# Reshaping an antibody against a DUF3303 family protein

The surface this antibody Fv covers spans helices, strands and loops of a DUF3303 family protein from a Saprospiraceae bacterium. It takes in both ends of the target sequence and mixes hydrophobic with charged side chains.

Target: MTFLVIEKFNKDKIKLLYQRLEKEGRLMPEGIEYISSWIDIDITTCYQIVKGANIGQIQEWLTRWAGFAEFEIIPVIDSATASKIVLSEESQELKFC

Starting antibody: VH: QVQLVQSGAEVKKPGSSVKVSCKASGGDLSLYAISWVRQAPGQGLEWMGSIDLREDSINYAQKFQGRVTITADESTSTAYMELSSLRSEDTAVYYCAREFILLFTHWGQGTLVTVSS VL: DIQMTQSPSSVSASVGDRVTITCRASQGVYKYVNWYQQKPGKAPKLLIYAASKLHSGVPSRFSGSGSGTDFTLTISSLQPEDFATYYCQQMYSPSTFGQGTKVEIK

Predicted starting complex, target first:
């Protein structure tokens, strides 16, 4: 399953977060795959795409970063998949609407 | 309209294996996950595992790890669940369910598997 | 594994009664709880998802609430077609179901 993780940085710990990231990596448990991450221009929020088996696996990873940011986990699909679902006869089953 | 049609009832001996099929019609199997859930007579629902062709991933419940194998054939829009080393406790109705983002929205009719000596 | 414990195991009720079923998770599952209805010989039917959201086509007399560890399914005015067994399900981790609650005619 693919997840968007929204990370709102603790402003007092941004440098410490990046120092830990450089020294120790993302600290992902086995079974989580990093895909990409994007930071806003003001360096306050990270938007990270990862793969994992379930919400609880992602939450376990994020506990290793407790205090550095507040986290939101959103299950997502890619745009091509969403297009195929919306254009099919199955569209009324979609959660996104 | 999406339908999940499962293979017929089976009677098996202890120590053997069973393979249940689940054919999706009216939908694209590659857009969703298929989960397998069983229900022993007079008992509750028990999740066994899932296959997600979109994510190319397979997950098993810890209880069934090593005994269950879940596969799919995209060309026939069919998912399969194989349970090995059968015991009398494996007597149950086996359901396939289509999962979309944490929801089991469509269920097969169920397949009764009876394990008896 | 996260255990889901339903209460009560069964309830005897009359048409028009308010029925409340509870589900407790052995650890926090946030809002990732679904509710299903199952009639004898039939596959389960999705009623409620994300703890409180009504699935398409489900009557408004069904409602869900809760977060964390404690969850509730409520039927505000029981109808004849509502006599069934009800299951909660967590989707936070590898999925598990409650043991079920049978709603019977009094």
């Amino acid at each position: 399953m693919t997840f968007l993780v929204i990370e709102k940085f603790n402003k007092d710990k941004i440098k410490l977060l990046y120092q830990r990231l450089e020294k120790e990596g993302r600290l992902m448990p086995e079974g989580i795959e990093y895909i990409s991450s994007w930071i806003d221009i003001d360096i306050t929020t990270c938007y990270q795409i990862v793969k994992g088996a379930n919400i609880g696996q992602i939450q376990e990873w994020l506990t290793r970063w407790a205090g550095f940011a507040e986290f939101e986990i959103i299950p997502v699909i890619d745009s091509a998949t969403a297009s195929k679902i919306v254009l099919s006869e199955e569209s009324q089953e979609l959660k996104f609407c | 309209q999406v339908q999940l049609v499962q293979s017929g009832a089976e009677v098996k001996k202890p120590g053997s294996s069973v393979k249940v099929s689940c054919k999706a019609s009216g939908g694209d199997l590659s857009l969703y996950a298929i989960s397998w859930v069983r229900q022993a007579p007079g008992q509750g629902l028990e999740w066994m595992g899932s296959i997600d062709l979109r994510e190319d991933s397979i997950n098993y419940a810890q209880k069934f790890q090593g005994r269950v194998t879940i596969t799919a054939d995209e060309s026939t829009s069919t998912a399969y669940m194989e349970l090995s080393s059968l015991r009398s406790e494996d007597t149950a109705v086996y359901y396939c369910a289509r999962e979309f983002i944490l929801l089991f929205t469509h269920w097969g009719q169920g397949t009764l598997v009876t394990v008896s000596s | 594994d996260i255990q889901m414990t339903q209460s009560p195991s069964s309830v005897s009720a009359s048409v028009g009664d308010r029925v409340t079923i509870t589900c407790r998770a052995s650890q926090g599952v946030y809002k990732y709880v679904n509710w299903y209805q199952q009639k004898p010989g039939k596959a389960p039917k999705l009623l409620i998802y994300a703890a409180s959201k009504l699935h398409s086509g489900v009557p408004s007399r069904f409602s869900g609430s809760g977060s964390g560890t404690d969850f509730t399914l409520t039927i505000s005015s029981l109808q004849p077609e509502d006599f069934a067994t009800y299951y909660c399900q967590q989707m936070y981790s590898p999925s598990t179901f409650g043991q079920g609650t049978k709603v019977e005619i009094k």

All structures and outcomes here are computed, with no affinity measured. Numbering is sequential along each chain. Each trial is compared with the reference, the best design up to that point.

## Trial 1: light-chain Y49F and S93D

Q: What follows from light-chain Y49F and S93D?

A: The variant is predicted to bind more weakly. Light-chain Y49 and S93 only graze target K95 and N54, respectively, and the variant cannot be placed reliably. Such faint contacts do not explain the loss.

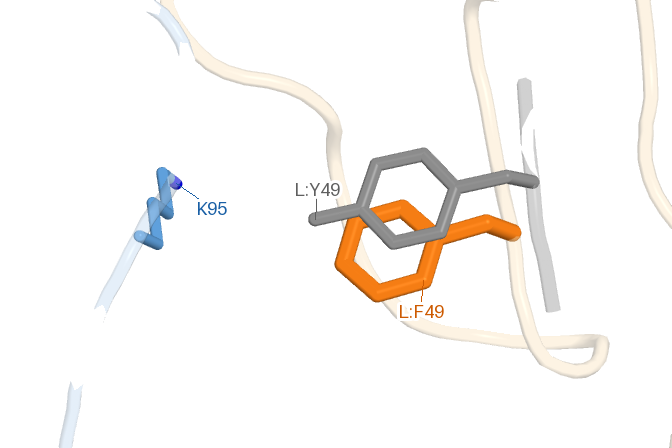
Light-chain Y49F near target K95, with the old side chain gray, the new one orange and the target blue. Dashes in these pictures mark polar contacts in a single prediction; only those that persist from model to model count as bonds in the text.

## Trial 2: light-chain Y92R

Q: How does light-chain Y92R, in CDR-L3, fare?

A: It brings a large predicted loss. The tyrosine lies against target I55, G56 and Q59, and its backbone hydrogen-bonds to those of I55 and G56. With arginine, the binding position becomes uncertain. A flexible, charged side chain probably suits this patch poorly.

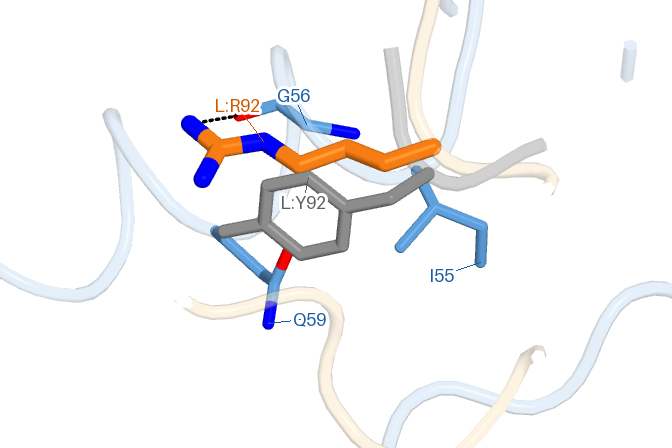
Light-chain Y92R with target I55, G56 and Q59.

## Trial 3: light-chain Y32H and Y92I

Q: What happens with light-chain Y32H and Y92I together?

A: The modelled interface deteriorates sharply. Both tyrosines rest on target I55, and no dependable arrangement emerges without them. Poorer cover of that hydrophobic residue may be responsible, but neither replacement is isolated.

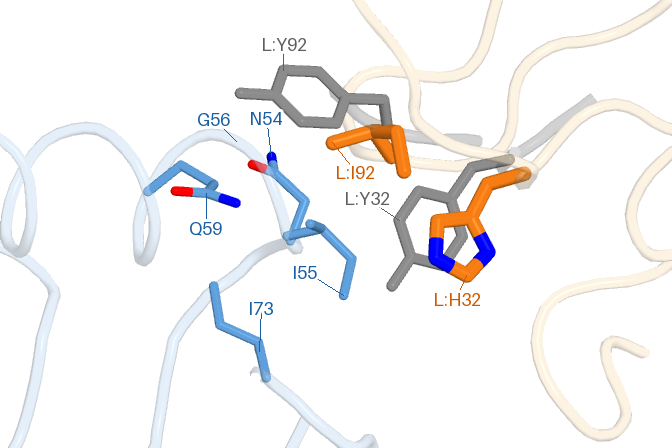
Light-chain Y32H and Y92I, laid onto the reference pose, with target N54, I55, G56, Q59 and I73.

## Trial 4: light-chain Y92L

Q: What does light-chain Y92L do?

A: It is predicted to be very harmful. Tyrosine's contacts with target I55, G56 and Q59 give way to an unresolved fit. Hydrophobicity alone seems insufficient, and the broad, flat ring may matter.

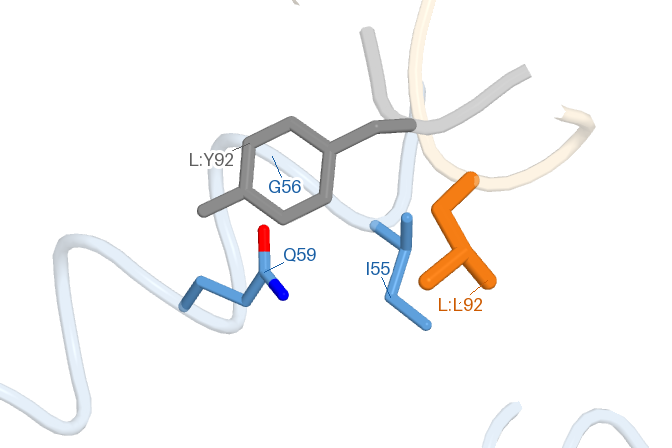
Light-chain Y92L with target I55, G56 and Q59.

## Trial 5: heavy-chain I101R, light-chain Y30S

Q: What is the effect of heavy-chain I101R with light-chain Y30S?

A: Predicted binding is about unchanged, so the starting design remains the reference. Arginine trades isoleucine's packing against target P75 for a hydrogen bond to the target K95 backbone. Serine gives up tyrosine's hydrogen bond to target Q59. Heavy-chain R54 and F100 also lose packing against target T81 and I77, respectively, so gains and losses may cancel.

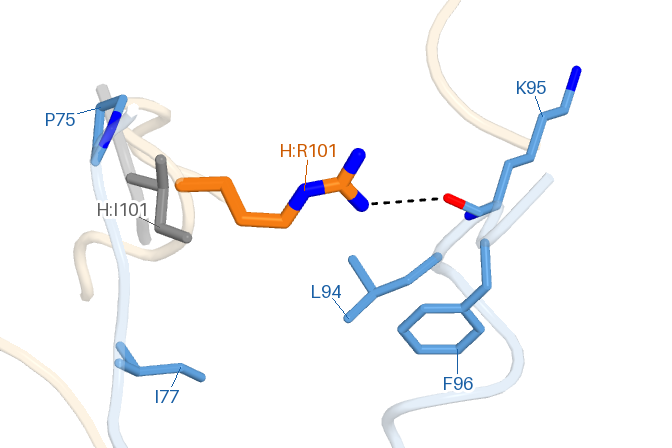
Heavy-chain I101R with target P75, I77, L94, K95 and F96.

## Trial 6: heavy-chain I58T and L103S, light-chain S93G

Q: How do heavy-chain I58T and L103S perform with light-chain S93G?

A: The modelled interface improves, and all three enter the reference. Neither heavy-chain position holds a lasting target contact before or after, and glycine, like serine, only brushes target N54. Packing against target T81 and I77 is again lost, so the contacts leave this gain unexplained.

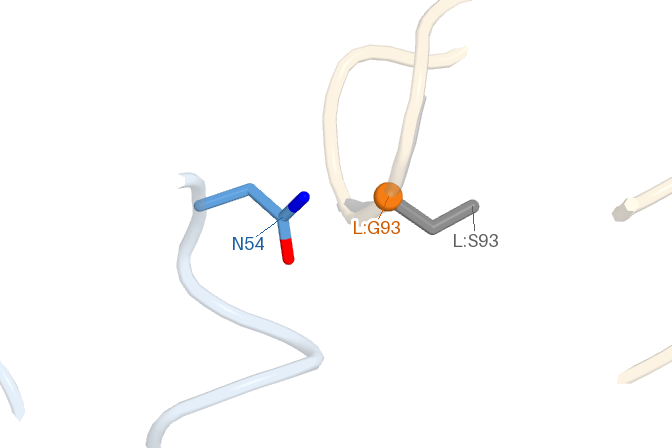
Light-chain S93G beside target N54.

## Trial 7: heavy-chain I101R

Q: What does heavy-chain I101R do alone?

A: The variant is predicted to bind more tightly and becomes the reference. In this background isoleucine has no persistent partner, whereas arginine hydrogen-bonds to the target K95 backbone. Light-chain S56 also gains packing against target E93 and a hydrogen bond to its backbone. Arginine's long reach may help secure the target's C-terminal stretch.

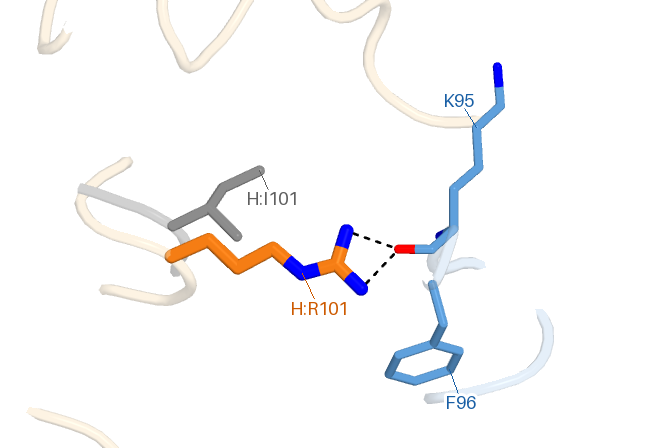
Heavy-chain I101R with target K95 and F96.

## Trial 8: heavy-chain Y32G and R98S

Q: What comes of heavy-chain Y32G and R98S?

A: A large predicted loss follows. Heavy-chain Y32 leans on target I85 and hydrogen-bonds to target E90, which also forms a salt bridge with heavy-chain R98. The variant has no convincing placement, plausibly because both of these partners of E90 vanish together.

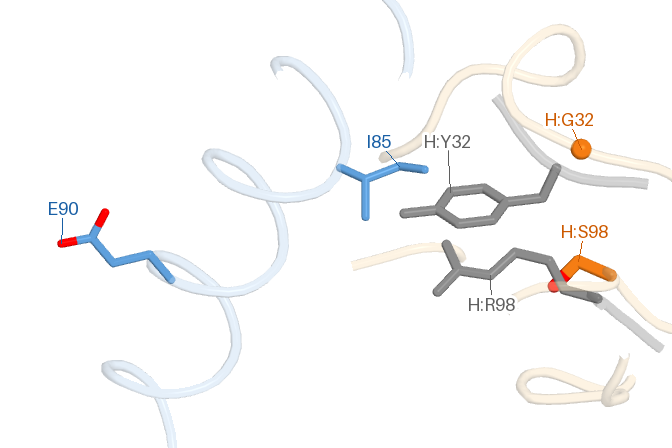
Heavy-chain Y32G and R98S with target I85 and E90.

## Trial 9: heavy-chain R101Q, light-chain G93L

Q: How does heavy-chain R101Q fare alongside light-chain G93L?

A: The pair is predicted to bind far more weakly. Arginine bonds to the target K95 backbone and glycine skims target N54, but the new contacts cannot be assigned reliably. Glutamine may fall short, or leucine may crowd its loop.

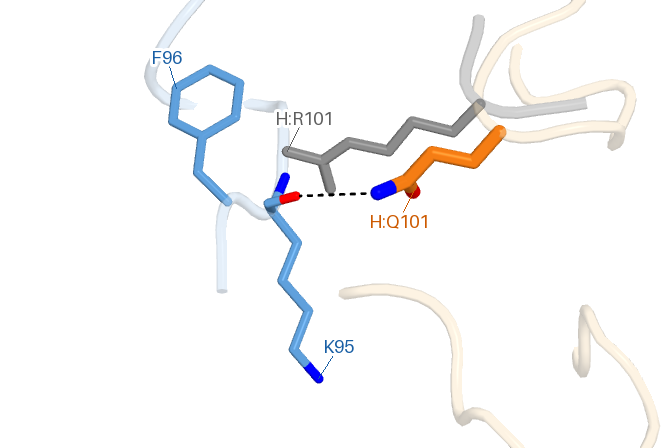
Heavy-chain R101Q with target K95 and F96.

## Trial 10: heavy-chain R101D, light-chain Y32T and Y49W

Q: What results from heavy-chain R101D with light-chain Y32T and Y49W?

A: The modelled interface deteriorates greatly. Aspartate loses the bond to target K95, threonine scarcely reaches target I55, and tryptophan, like the tyrosine before it, finds no lasting partner. Other contacts shift both ways, with heavy-chain L102 now meeting target I55. The shortened side chains are plausible causes, though neither is tested alone.

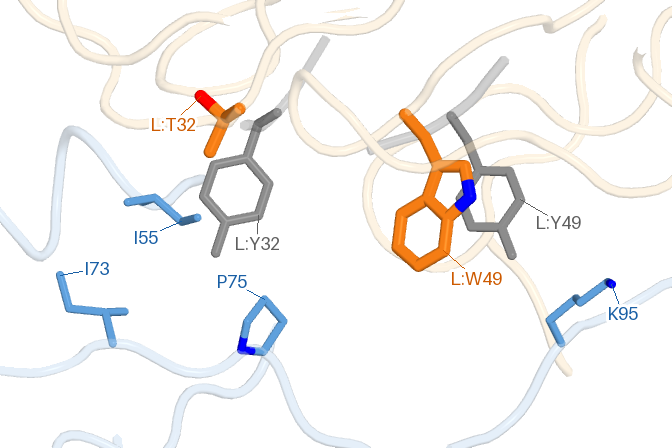
Light-chain Y32T and Y49W with target I55, I73, P75 and K95.

## Trial 11: heavy-chain T58I and R101I, light-chain P94D

Q: What happens when heavy-chain reversions T58I and R101I accompany light-chain P94D?

A: The combination is predicted to be harmful. Aspartate hydrogen-bonds to target N54, which proline only brushes, and heavy-chain position 58 still lacks a stable contact. However, the bond to target K95 disappears, as does the hold of light-chain S56 on target E93. These losses probably outweigh the new bond.

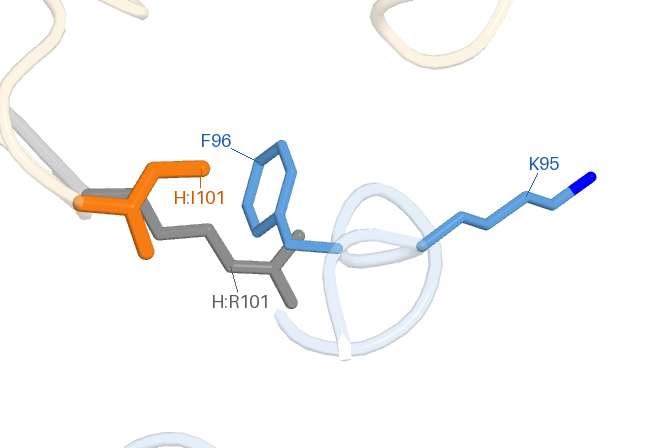
Heavy-chain R101I with target K95 and F96.

## Trial 12: heavy-chain R54L, light-chain S56F and Y92S

Q: How does heavy-chain R54L perform with light-chain S56F and Y92S?

A: This variant is predicted to bind more weakly. Leucine merely packs against target T81, where the reference arginine hydrogen-bonds to it and forms a salt bridge with target D78. Phenylalanine still touches target E93 but loses the hydrogen bond. Light-chain S92 keeps the backbone bonds to target I55 and G56 without the ring's packing. Any of these losses could contribute.

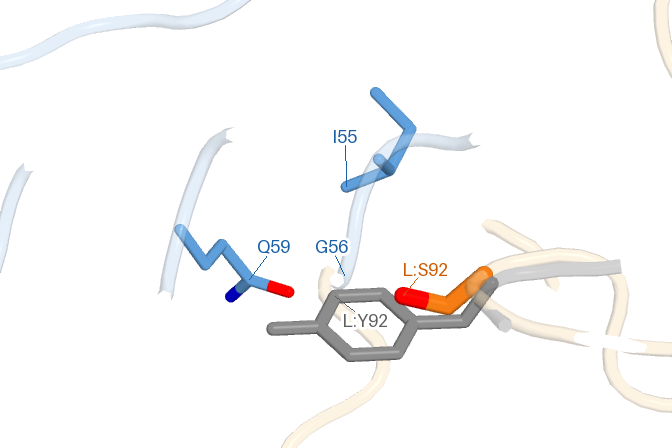
Light-chain Y92S with target I55, G56 and Q59.

## Trial 13: heavy-chain F100P

Q: What does heavy-chain F100P, in CDR-H3, do?

A: The result is a predicted loss. Phenylalanine nestles against target I85 and L94, while proline holds neither. Heavy-chain R101 and light-chain S56 also release target K95 and E93, suggesting that the ring, or the loop shape it allows, supports other contacts.

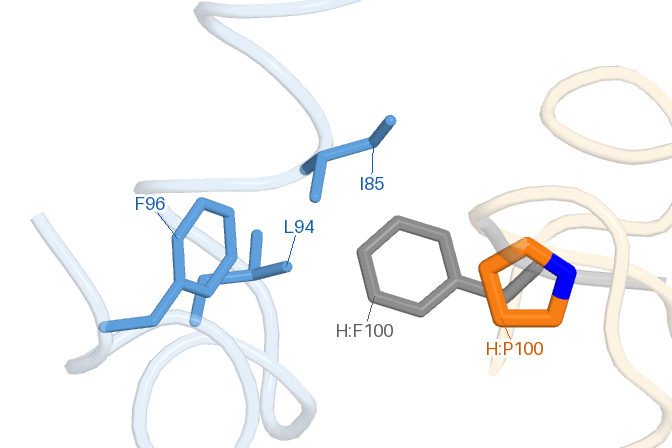
Heavy-chain F100P with target I85, L94 and F96.

## Trial 14: heavy-chain I34M, light-chain Y30S

Q: What follows from heavy-chain I34M with light-chain Y30S?

A: The pair is predicted to be helpful and joins the reference. Heavy-chain position 34 has no regular target contact either way, and serine drops tyrosine's faint touch on target Q59. Heavy-chain E55 loses a hydrogen bond to the target T2 backbone. These contacts do not account for the gain.

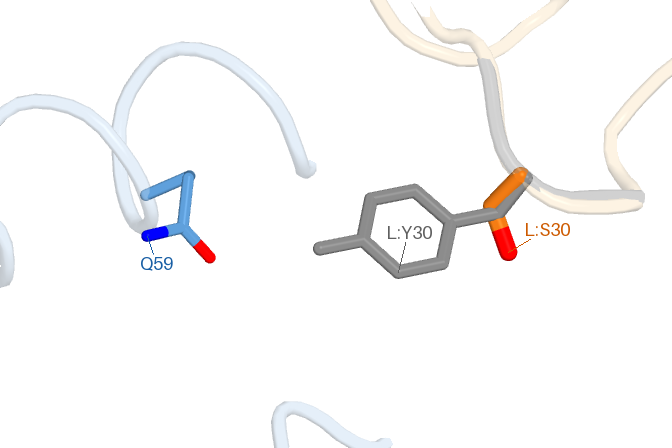
Light-chain Y30S near target Q59.

## Trial 15: heavy-chain R98F, light-chain Y32L

Q: How do heavy-chain R98F and light-chain Y32L fare?

A: The design is predicted to bind much more weakly. Leucine preserves packing against target I55, but phenylalanine forfeits the salt bridge to target E90. New heavy-chain contacts with target E90 and E93 do not compensate. The missing charge pair is the likelier cause, although it is not isolated.

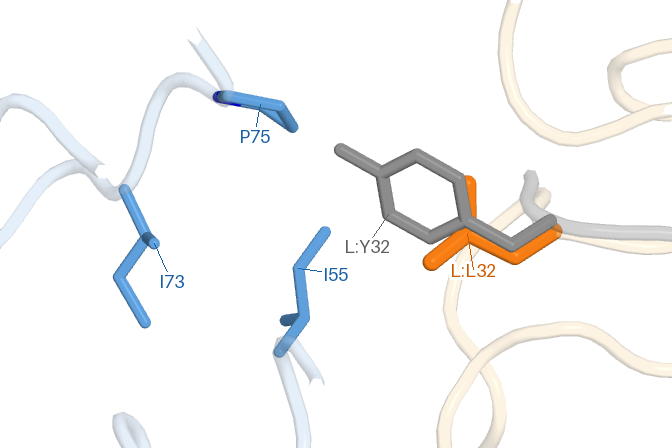
Light-chain Y32L with target I55, I73 and P75.

## What this target wants

The best design comes from trial 14 and carries heavy-chain I34M, I58T, I101R and L103S with light-chain Y30S and S93G. It is predicted to bind far more tightly than the start, with moderate confidence in its modelled interface.

Final antibody: VH: QVQLVQSGAEVKKPGSSVKVSCKASGGDLSLYAMSWVRQAPGQGLEWMGSIDLREDSTNYAQKFQGRVTITADESTSTAYMELSSLRSEDTAVYYCAREFRLSFTHWGQGTLVTVSS VL: DIQMTQSPSSVSASVGDRVTITCRASQGVSKYVNWYQQKPGKAPKLLIYAASKLHSGVPSRFSGSGSGTDFTLTISSLQPEDFATYYCQQMYGPSTFGQGTKVEIK

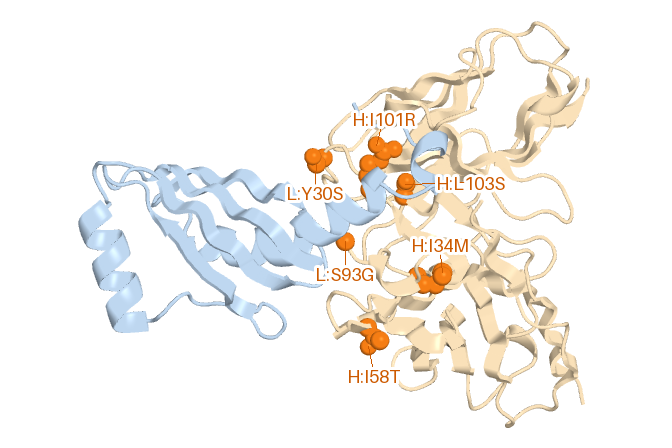
The final complex, with the target pale blue, the binder pale orange and side chains that differ from the start as orange spheres.

Single replacements give the clearest lessons. The predictions favor tyrosine at light-chain 92 over target I55 and G56, and phenylalanine at heavy-chain 100 against target I85 and L94. In a suitable background, they also favor arginine at heavy-chain 101, reaching the target K95 backbone.

Combined replacements suggest keeping the positive charge of heavy-chain R98 beside target E90, the ring of heavy-chain Y32 on target I85, and that of light-chain Y32 on target I55. Heavy-chain E55 pairs with target K51 but is untested.

The predictions discourage stripping these rings, putting proline at heavy-chain 100, or exchanging either CDR-H3 arginine for a neutral or acidic side chain.